The target is the regulatory protein RecX from Gammaproteobacteria.

Target sequence: MSEGEEEESLDAFSTSDGFDEVQALARQIESRAVYLLGIREHGAKELKSKLLTKFPETPELLAECKELPGLVKSLIEDVLQRCQENNWQSDERYIEIGVRNWTAKGSGPIKIRQKLMQGSYREDLISQYLDWDDSEWLELARSVLLKKYGNTQKPDERNEQAKRMRFLQSRGFSPHLIWQAFD

Starting binder sequence: SLAPYVRSLVSDVRAENPKPISDEDRAEILAAALERVEEVIASSDPDDDPDAEEALERKVVAAVRRAILDVLQ

Here is the predicted structure of the unmutated complex.
């Protein structure tokens, strides 16, 4: 029975709850998120990944914060939710601007989907923003051919035809659209 | 707004040479740093390229350092 002993300052020190350390970490995570969102749009998947890389959860960090494993992931989720509530982060804007930027660079829908899925879990929105009429994708494919080769004519030689088809495929256009892109 | 990020970055840079400053100077530094950082970011075109993003962040740090020096000299 250990009753009656006065608590030492070490016990009071050991009962520090780490609140200030957790709050400082949360502010650091939010500051980084705001910077990343300030330089360009980020999908939630990309933002979370960058924050996890920047703020690795070490045993030393957990000890300083007096917390169990999972602290950093939990703080990142809180920061992300706040960024979304404040409209600082939006998967829809990330996807819309991404489609605009990559199509302006001559990328087709297969490549754009792959890129957007690296940054967002919202496959529904990605499909929505890539759901162009075939004629619009065809016009883009033709403009890419024109820029690269000076015309959209179907080459007479099979080797040159195959080369140009492989080029459009590398740009992310489907075989169906590629066949239609030649005059 | 970049204000929370710039505030944190100013604090980090000032820790390299911690001199006492007035509240007025602190506010002036934050305003000048925010303006410079926004100008650096607005004049950049970082694609989704890690090297370009890292180079941009270095320019942002330099802009904050410049703002501190200009106010405190």
């Amino acid at each position: 029975m250990s009753e009656g002993e006065e608590e030492e300052s070490l016990d009071a020190f050991s009962t520090s709850d780490g609140f200030d350390e957790v709050q400082a970490l949360a502010r650091q995570i939010e500051s980084r998120a705001v910077y990343l969102l300030g330089i360009r749009e980020h999908g939630a998947k990309e933002l979370k990944s960058k924050l996890l890389t920047k703020f690795p959860e070490t045993p030393e960090l957990l000890a300083e914060c007096k917390e169990l494993p999972g602290l950093v992931k939990s703080l990142i989720e809180d920061v992300l939710q706040r960024c979304q509530e404040n409209n600082w982060q939006s998967d829809e804007r990330y996807i819309e601007i991404g489609v605009r930027n990559w199509t302006a660079k001559g990328s087709g829908p297969i490549k754009i989907r792959q890129k957007l899925m690296q940054g967002s879990y919202r496959e529904d929105l990605i499909s929505q923003y890539l759901d162009w009429d075939d004629s619009e994708w065809l016009e883009l494919a033709r403009s890419v051919l024109l820029k690269k080769y000076g015309n959209t004519q179907k080459p007479d030689e099979r080797n040159e035809q195959a080369k140009r088809m492989r080029f459009l495929q590398s740009r992310g256009f489907s075989p169906h659209l590629i066949w239609q892109a030649f005059d | 707004s970049l204000a929370p990020y710039v505030r944190s970055l100013v604090s980090d840079v000032r820790a390299e040479n911690p001199k006492p400053i007035s509240d007025e100077d602190r506010a002036e530094i934050l305003a000048a740093a925010l303006e410079r950082v926004e100008e650096v970011i607005a004049s950049s075109d970082p694609d989704d390229d890690p090297d370009a993003e890292e180079a941009l962040e270095r320019k942002v740090v330099a802009a904050v350092r410049r703002a501190i020096l200009d106010v405190l000299q």

Every structure and every effect on binding described here is computed, not measured.

## Binder position 41

Is binding impaired by mutating isoleucine 41 to tyrosine?

Prediction: Yes, severely. Ile41, in the binder's second helix, rests against the target's Ile39. The variant cannot be placed reliably on RecX, so there are no new contacts to explain the loss. The starting design remains the incumbent.

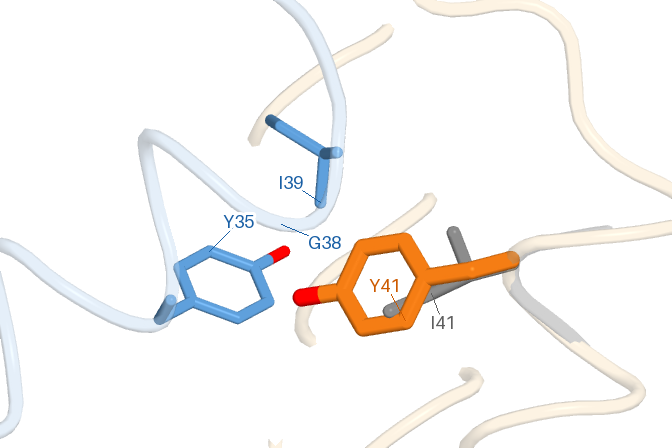
Isoleucine 41 (gray) to tyrosine (orange), overlaid on the earlier pose, with target Tyr35, Gly38 and Ile39 in blue. Here and below, any dashes link polar atoms that lie close in one sampled model; a bond that most other predictions lack is treated as absent in the text.

## Binder position 2

Does the binder bind better with leucine 2 changed to lysine?

Prediction: No, worse. Leu2, in the first helix, grazes target Val34, Tyr35 and Gly38, whereas the variant has no dependable binding position. A charge may suit this largely nonpolar patch poorly. Leucine stays.

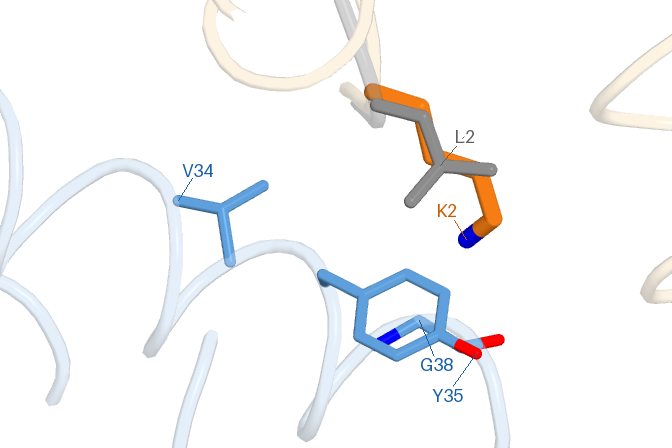
Leucine 2 to lysine, overlaid on the earlier pose beside target Val34, Tyr35 and Gly38.

## Binder positions 54 and 60

Mutating glutamate 54 to aspartate and valine 60 to phenylalanine would impair recognition of the target. True?

Prediction: Not true; recognition improves. In the third helix, Glu54 has no lasting partner, but Asp54 forms salt bridges with target Arg32 and Lys54. Val60 only brushes target Tyr35, while the larger Phe60 packs against both Tyr35 and Ile39.

The binder also shifts: its Leu2, Pro4 and Tyr5 settle against target Gly38, Trp88 and Val34, respectively. Its Asp47 loses target Lys105, and its Glu53 loses target Ile39 and Arg40. Neither mutation can be credited alone, and both enter the new incumbent.

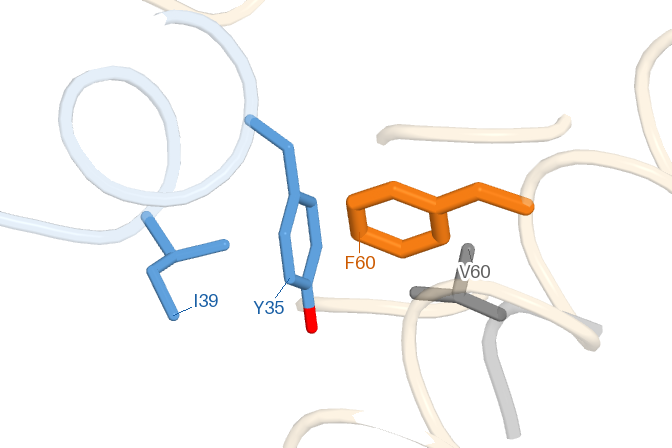
Valine 60 to phenylalanine, with target Tyr35 and Ile39.

## Binder position 61

Is binding impaired by mutating valine 61 to arginine?

Prediction: Yes, greatly. Val61, in the third helix, makes no persistent target contact, and the variant's placement is uncertain. Lost contacts cannot explain this, though an added positive charge might be unwelcome on a helix that binds basic residues. The incumbent stands.

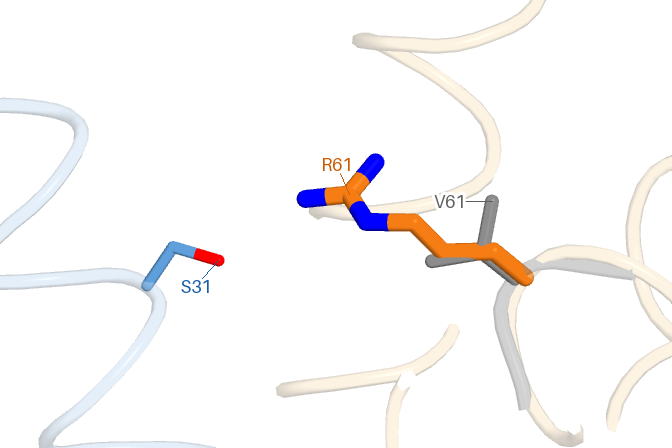
Valine 61 to arginine, with target Ser31.

## Binder position 48

Does the binder hold RecX better with aspartate 48 changed to tyrosine?

Prediction: No, much worse. This loop aspartate pairs with target Arg40 and Lys50, despite lying near the target's acidic Glu46. Neutral tyrosine cannot form those salt bridges, which may be why no convincing complex emerges. Asp48 is retained.

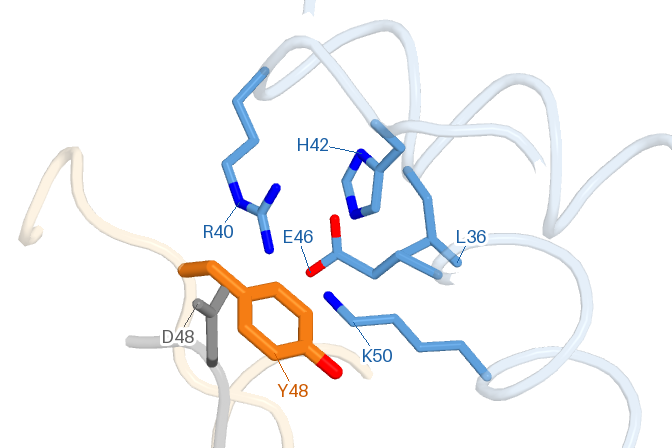
Aspartate 48 to tyrosine, overlaid on the earlier pose beside target Leu36, Arg40, His42, Glu46 and Lys50.

## Binder positions 5 and 54

Changing tyrosine 5 to leucine and aspartate 54 to glutamine would impair recognition. True?

Prediction: True, and badly. Tyr5, in the first helix, lies against target Val34 and Tyr35, while Asp54 pairs with target Arg32 and Lys54. The variant gives up both a ring and a charge and finds no reliable fit. Either loss could be responsible, and neither mutation is kept.

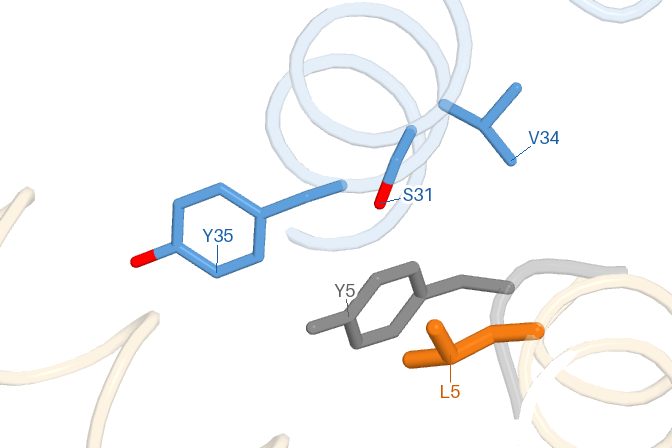
Tyrosine 5 to leucine, overlaid on the earlier pose beside target Ser31, Val34 and Tyr35.

## Binder positions 4 and 60

Is binding impaired by mutating proline 4 to methionine and phenylalanine 60 to tyrosine?

Prediction: Yes, sharply. In the incumbent, Pro4 meets target Trp88 and Phe60 covers target Tyr35 and Ile39. The variant's arrangement is unresolved. Losing proline's rigid ring or pushing a hydroxyl into nonpolar packing could each be costly, but the effects cannot be separated. Both mutations are dropped.

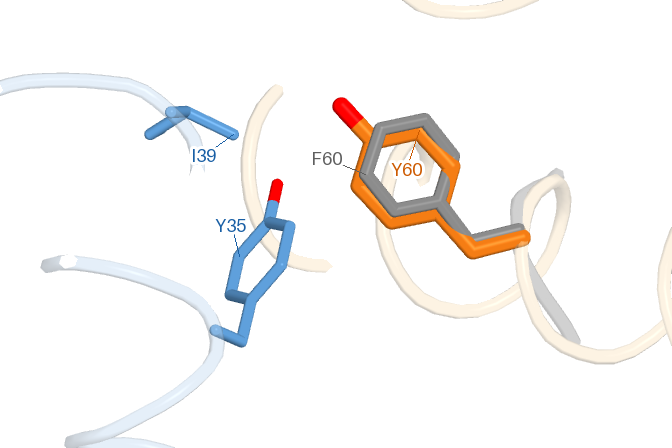
Phenylalanine 60 to tyrosine, overlaid on the earlier pose beside target Tyr35 and Ile39.

## Binder position 57

Does the binder bind better with glutamate 57 changed to aspartate?

Prediction: No, far worse. From the third helix, Glu57 forms a salt bridge with target Arg32, packs against target Tyr35 and hydrogen bonds to that tyrosine through its own backbone. Aspartate keeps the charge but yields no trustworthy complex, suggesting that glutamate's extra reach matters. Glu57 stays.

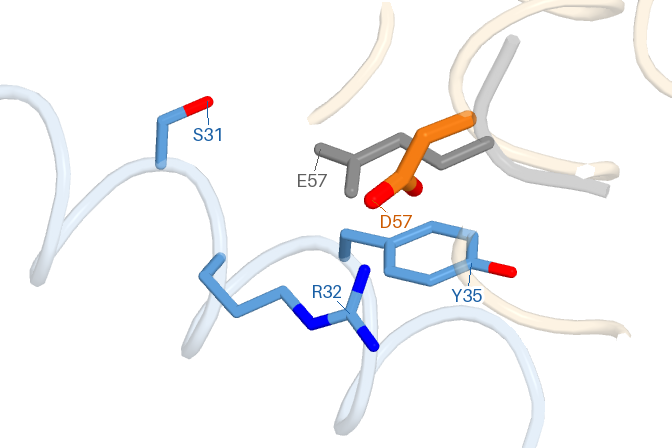
Glutamate 57 to aspartate, overlaid on the earlier pose beside target Ser31, Arg32 and Tyr35.

## Binder position 2

Mutating leucine 2 to proline would impair recognition. True?

Prediction: Not true; recognition stays about steady. Proline sits against target Gly38 as leucine does, and binder Leu56 gains contact with target Ile39. Proline is often tolerated at the start of a helix, which may apply here. With no clear gain, the incumbent keeps leucine.

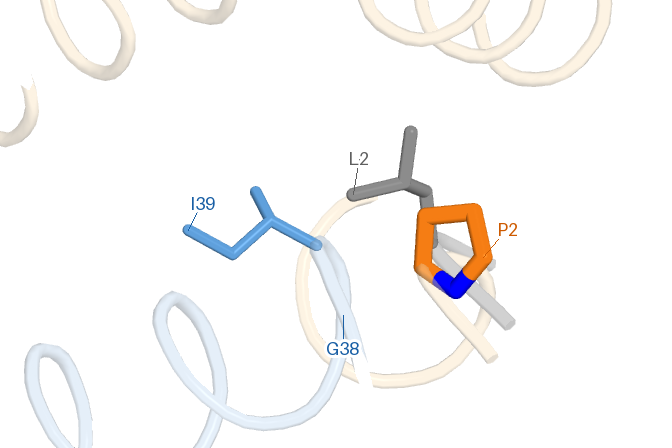
Leucine 2 to proline, with target Gly38 and Ile39.

## Binder position 2

Is binding impaired by mutating leucine 2 to methionine?

Prediction: Yes, impaired. Methionine preserves the contact with target Gly38 and adds one with Ile39, so the contacts do not explain the decline. Touching more of the target need not help. Leucine stays again.

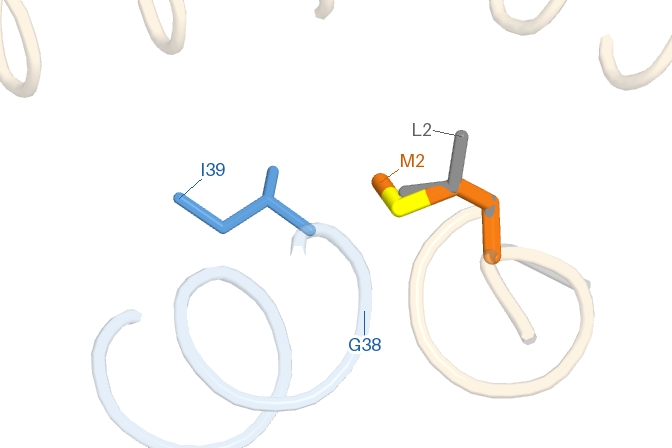
Leucine 2 to methionine, with target Gly38 and Ile39.

## Binder position 53

Does changing glutamate 53 to glutamine make the binder bind better?

Prediction: No, much worse. Glu53, in the third helix, pairs with target Arg32 and Lys50, and its backbone hydrogen bonds to target Tyr35. Glutamine is similar in size but neutral, and the variant cannot be positioned with confidence. The charge probably matters, and the incumbent keeps it.

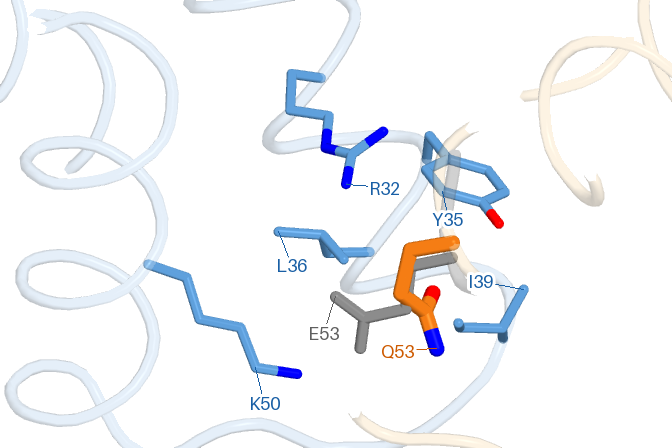
Glutamate 53 to glutamine, overlaid on the earlier pose beside target Arg32, Tyr35, Leu36, Ile39 and Lys50.

## Binder position 57

Mutating glutamate 57 to asparagine would impair recognition. True?

Prediction: True, severely. No dependable interface replaces Glu57's contacts with target Arg32 and Tyr35. Asparagine is both shorter and neutral; since aspartate also fares badly, lost charge is unlikely to be the whole explanation. The incumbent is unchanged.

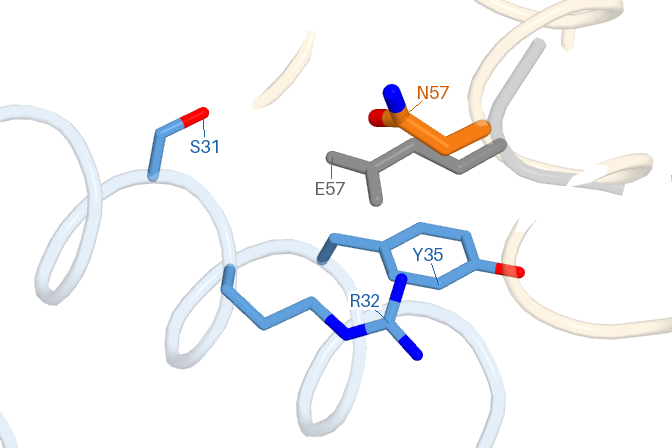
Glutamate 57 to asparagine, overlaid on the earlier pose beside target Ser31, Arg32 and Tyr35.

## Binder positions 54 and 56

Is binding impaired by changing aspartate 54 to tyrosine and leucine 56 to isoleucine?

Prediction: Yes, greatly. Tyrosine removes the charge that pairs with target Arg32 and Lys54, while isoleucine reshapes a third-helix side chain resting on target Tyr35. The variant has no clear binding position, and either mutation could be the cause. Neither is carried forward.

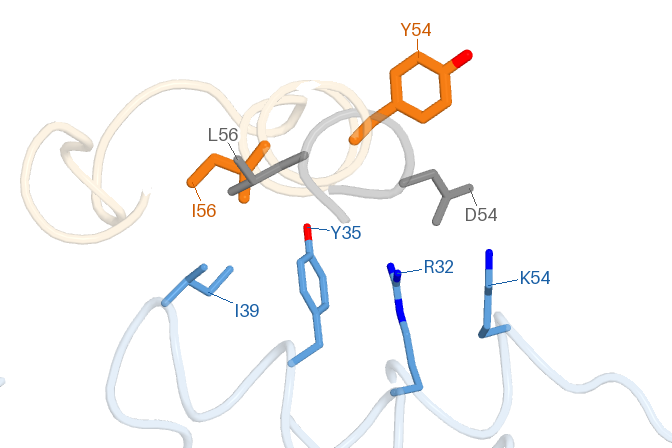
Leucine 56 to isoleucine and aspartate 54 to tyrosine, with target Arg32, Tyr35, Ile39 and Lys54.

## Binder position 41

Does the binder bind better with isoleucine 41 changed to proline?

Prediction: No, far worse. Ile41 now only skims target Ile39, yet the variant loses any reliable placement. Proline lacks the backbone hydrogen that helices rely on and may distort the second helix. The incumbent stands.

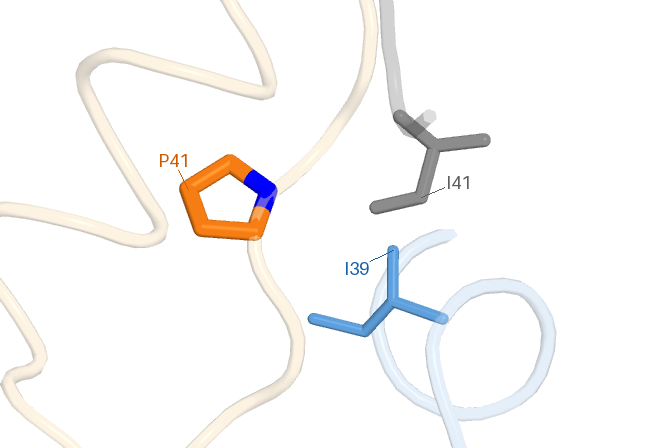
Isoleucine 41 to proline, overlaid on the earlier pose beside target Ile39.

## Binder position 41

In the current incumbent, mutating isoleucine 41 to tyrosine would impair recognition. True?

Prediction: Not true; recognition improves. Where isoleucine hardly reaches target Ile39, tyrosine packs against it and hydrogen bonds to its backbone. The same mutation is predicted to be very harmful in the starting design, so the shift accompanying Asp54 and Phe60 may make room for the ring. Tyr41 joins the incumbent.

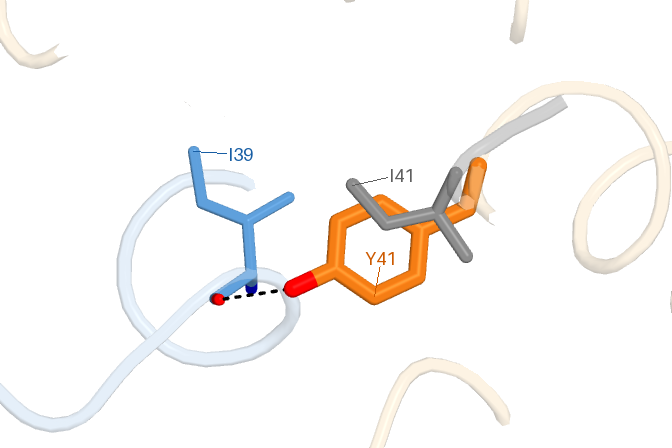
Isoleucine 41 to tyrosine, with target Ile39.

## Binder position 8

Is binding impaired by mutating serine 8 to leucine?

Prediction: Not at all; it is enhanced. Ser8, in the first helix, has no consistent partner, whereas leucine nestles against target Glu30, Ser31 and Val34. The larger nonpolar side chain probably buries surface that serine cannot reach. Leu8 is carried forward.

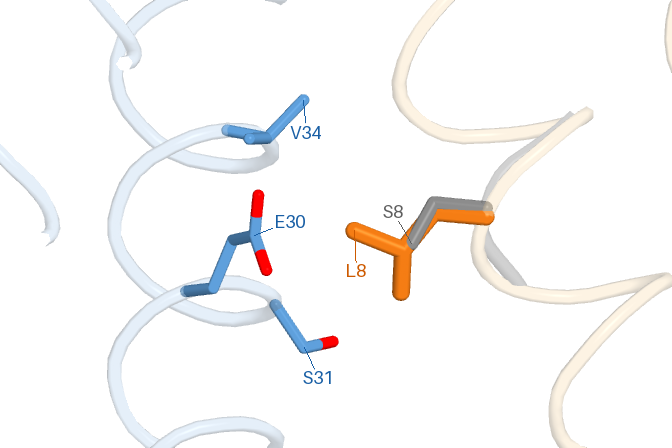
Serine 8 to leucine, with target Glu30, Ser31 and Val34.

## Binder position 41

Does the binder bind better with tyrosine 41 changed to glutamate?

Prediction: No, worse. Glutamate makes only glancing contact with target Ile39. Losing tyrosine's packing and its hydrogen bond to that residue's backbone likely explains the decline. The incumbent keeps Tyr41.

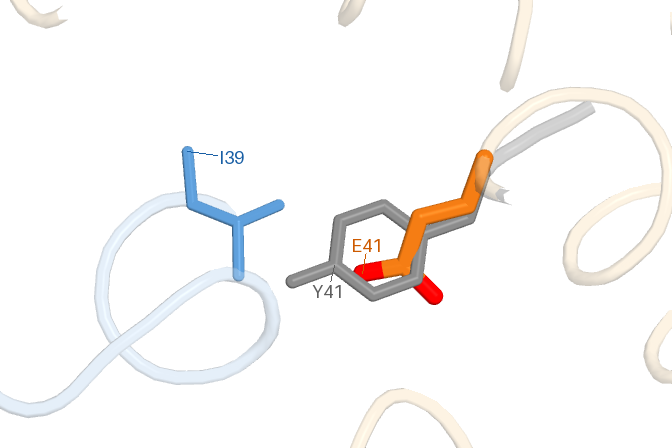
Tyrosine 41 to glutamate, with target Ile39.

## What RecX wants from a binder

The best design combines serine 8 to leucine, isoleucine 41 to tyrosine, glutamate 54 to aspartate and valine 60 to phenylalanine. It is predicted to bind far better than the start, with a confidently modelled interface.

Final binder sequence: SLAPYVRLLVSDVRAENPKPISDEDRAEILAAALERVEEVYASSDPDDDPDAEDALERKFVAAVRRAILDVLQ

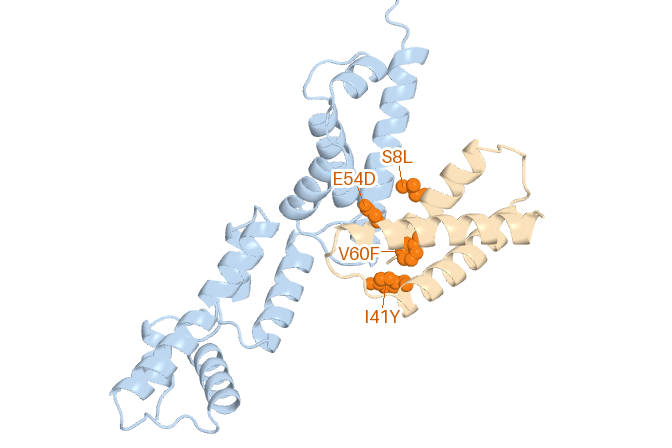
The final complex, with the target pale blue, the binder pale orange and the side chains that differ from the start as orange spheres.

The predictions favor nonpolar and aromatic packing along the target helix bearing Val34, Tyr35 and Ile39. Binder Tyr5, Leu8, Leu56 and Phe60 supply it, while Leu2 and Pro4 cover target Gly38 and Trp88. Binder Tyr41 adds packing and a hydrogen bond, but helps only in the design already carrying Asp54 and Phe60.

They also favor acidic side chains facing the target's Arg32, Arg40, Lys50 and Lys54: binder Asp48, Glu53, Asp54 and Glu57, with glutamate's full length at 57.

On the binder, they argue against replacing the acids at 48 or 53 with neutral residues, shortening 57, and placing lysine or methionine at 2, proline or glutamate at 41, or arginine at 61. The preferences at binder positions 4, 5, 54, 56 and 60 are less certain, because those mutations appear only in pairs.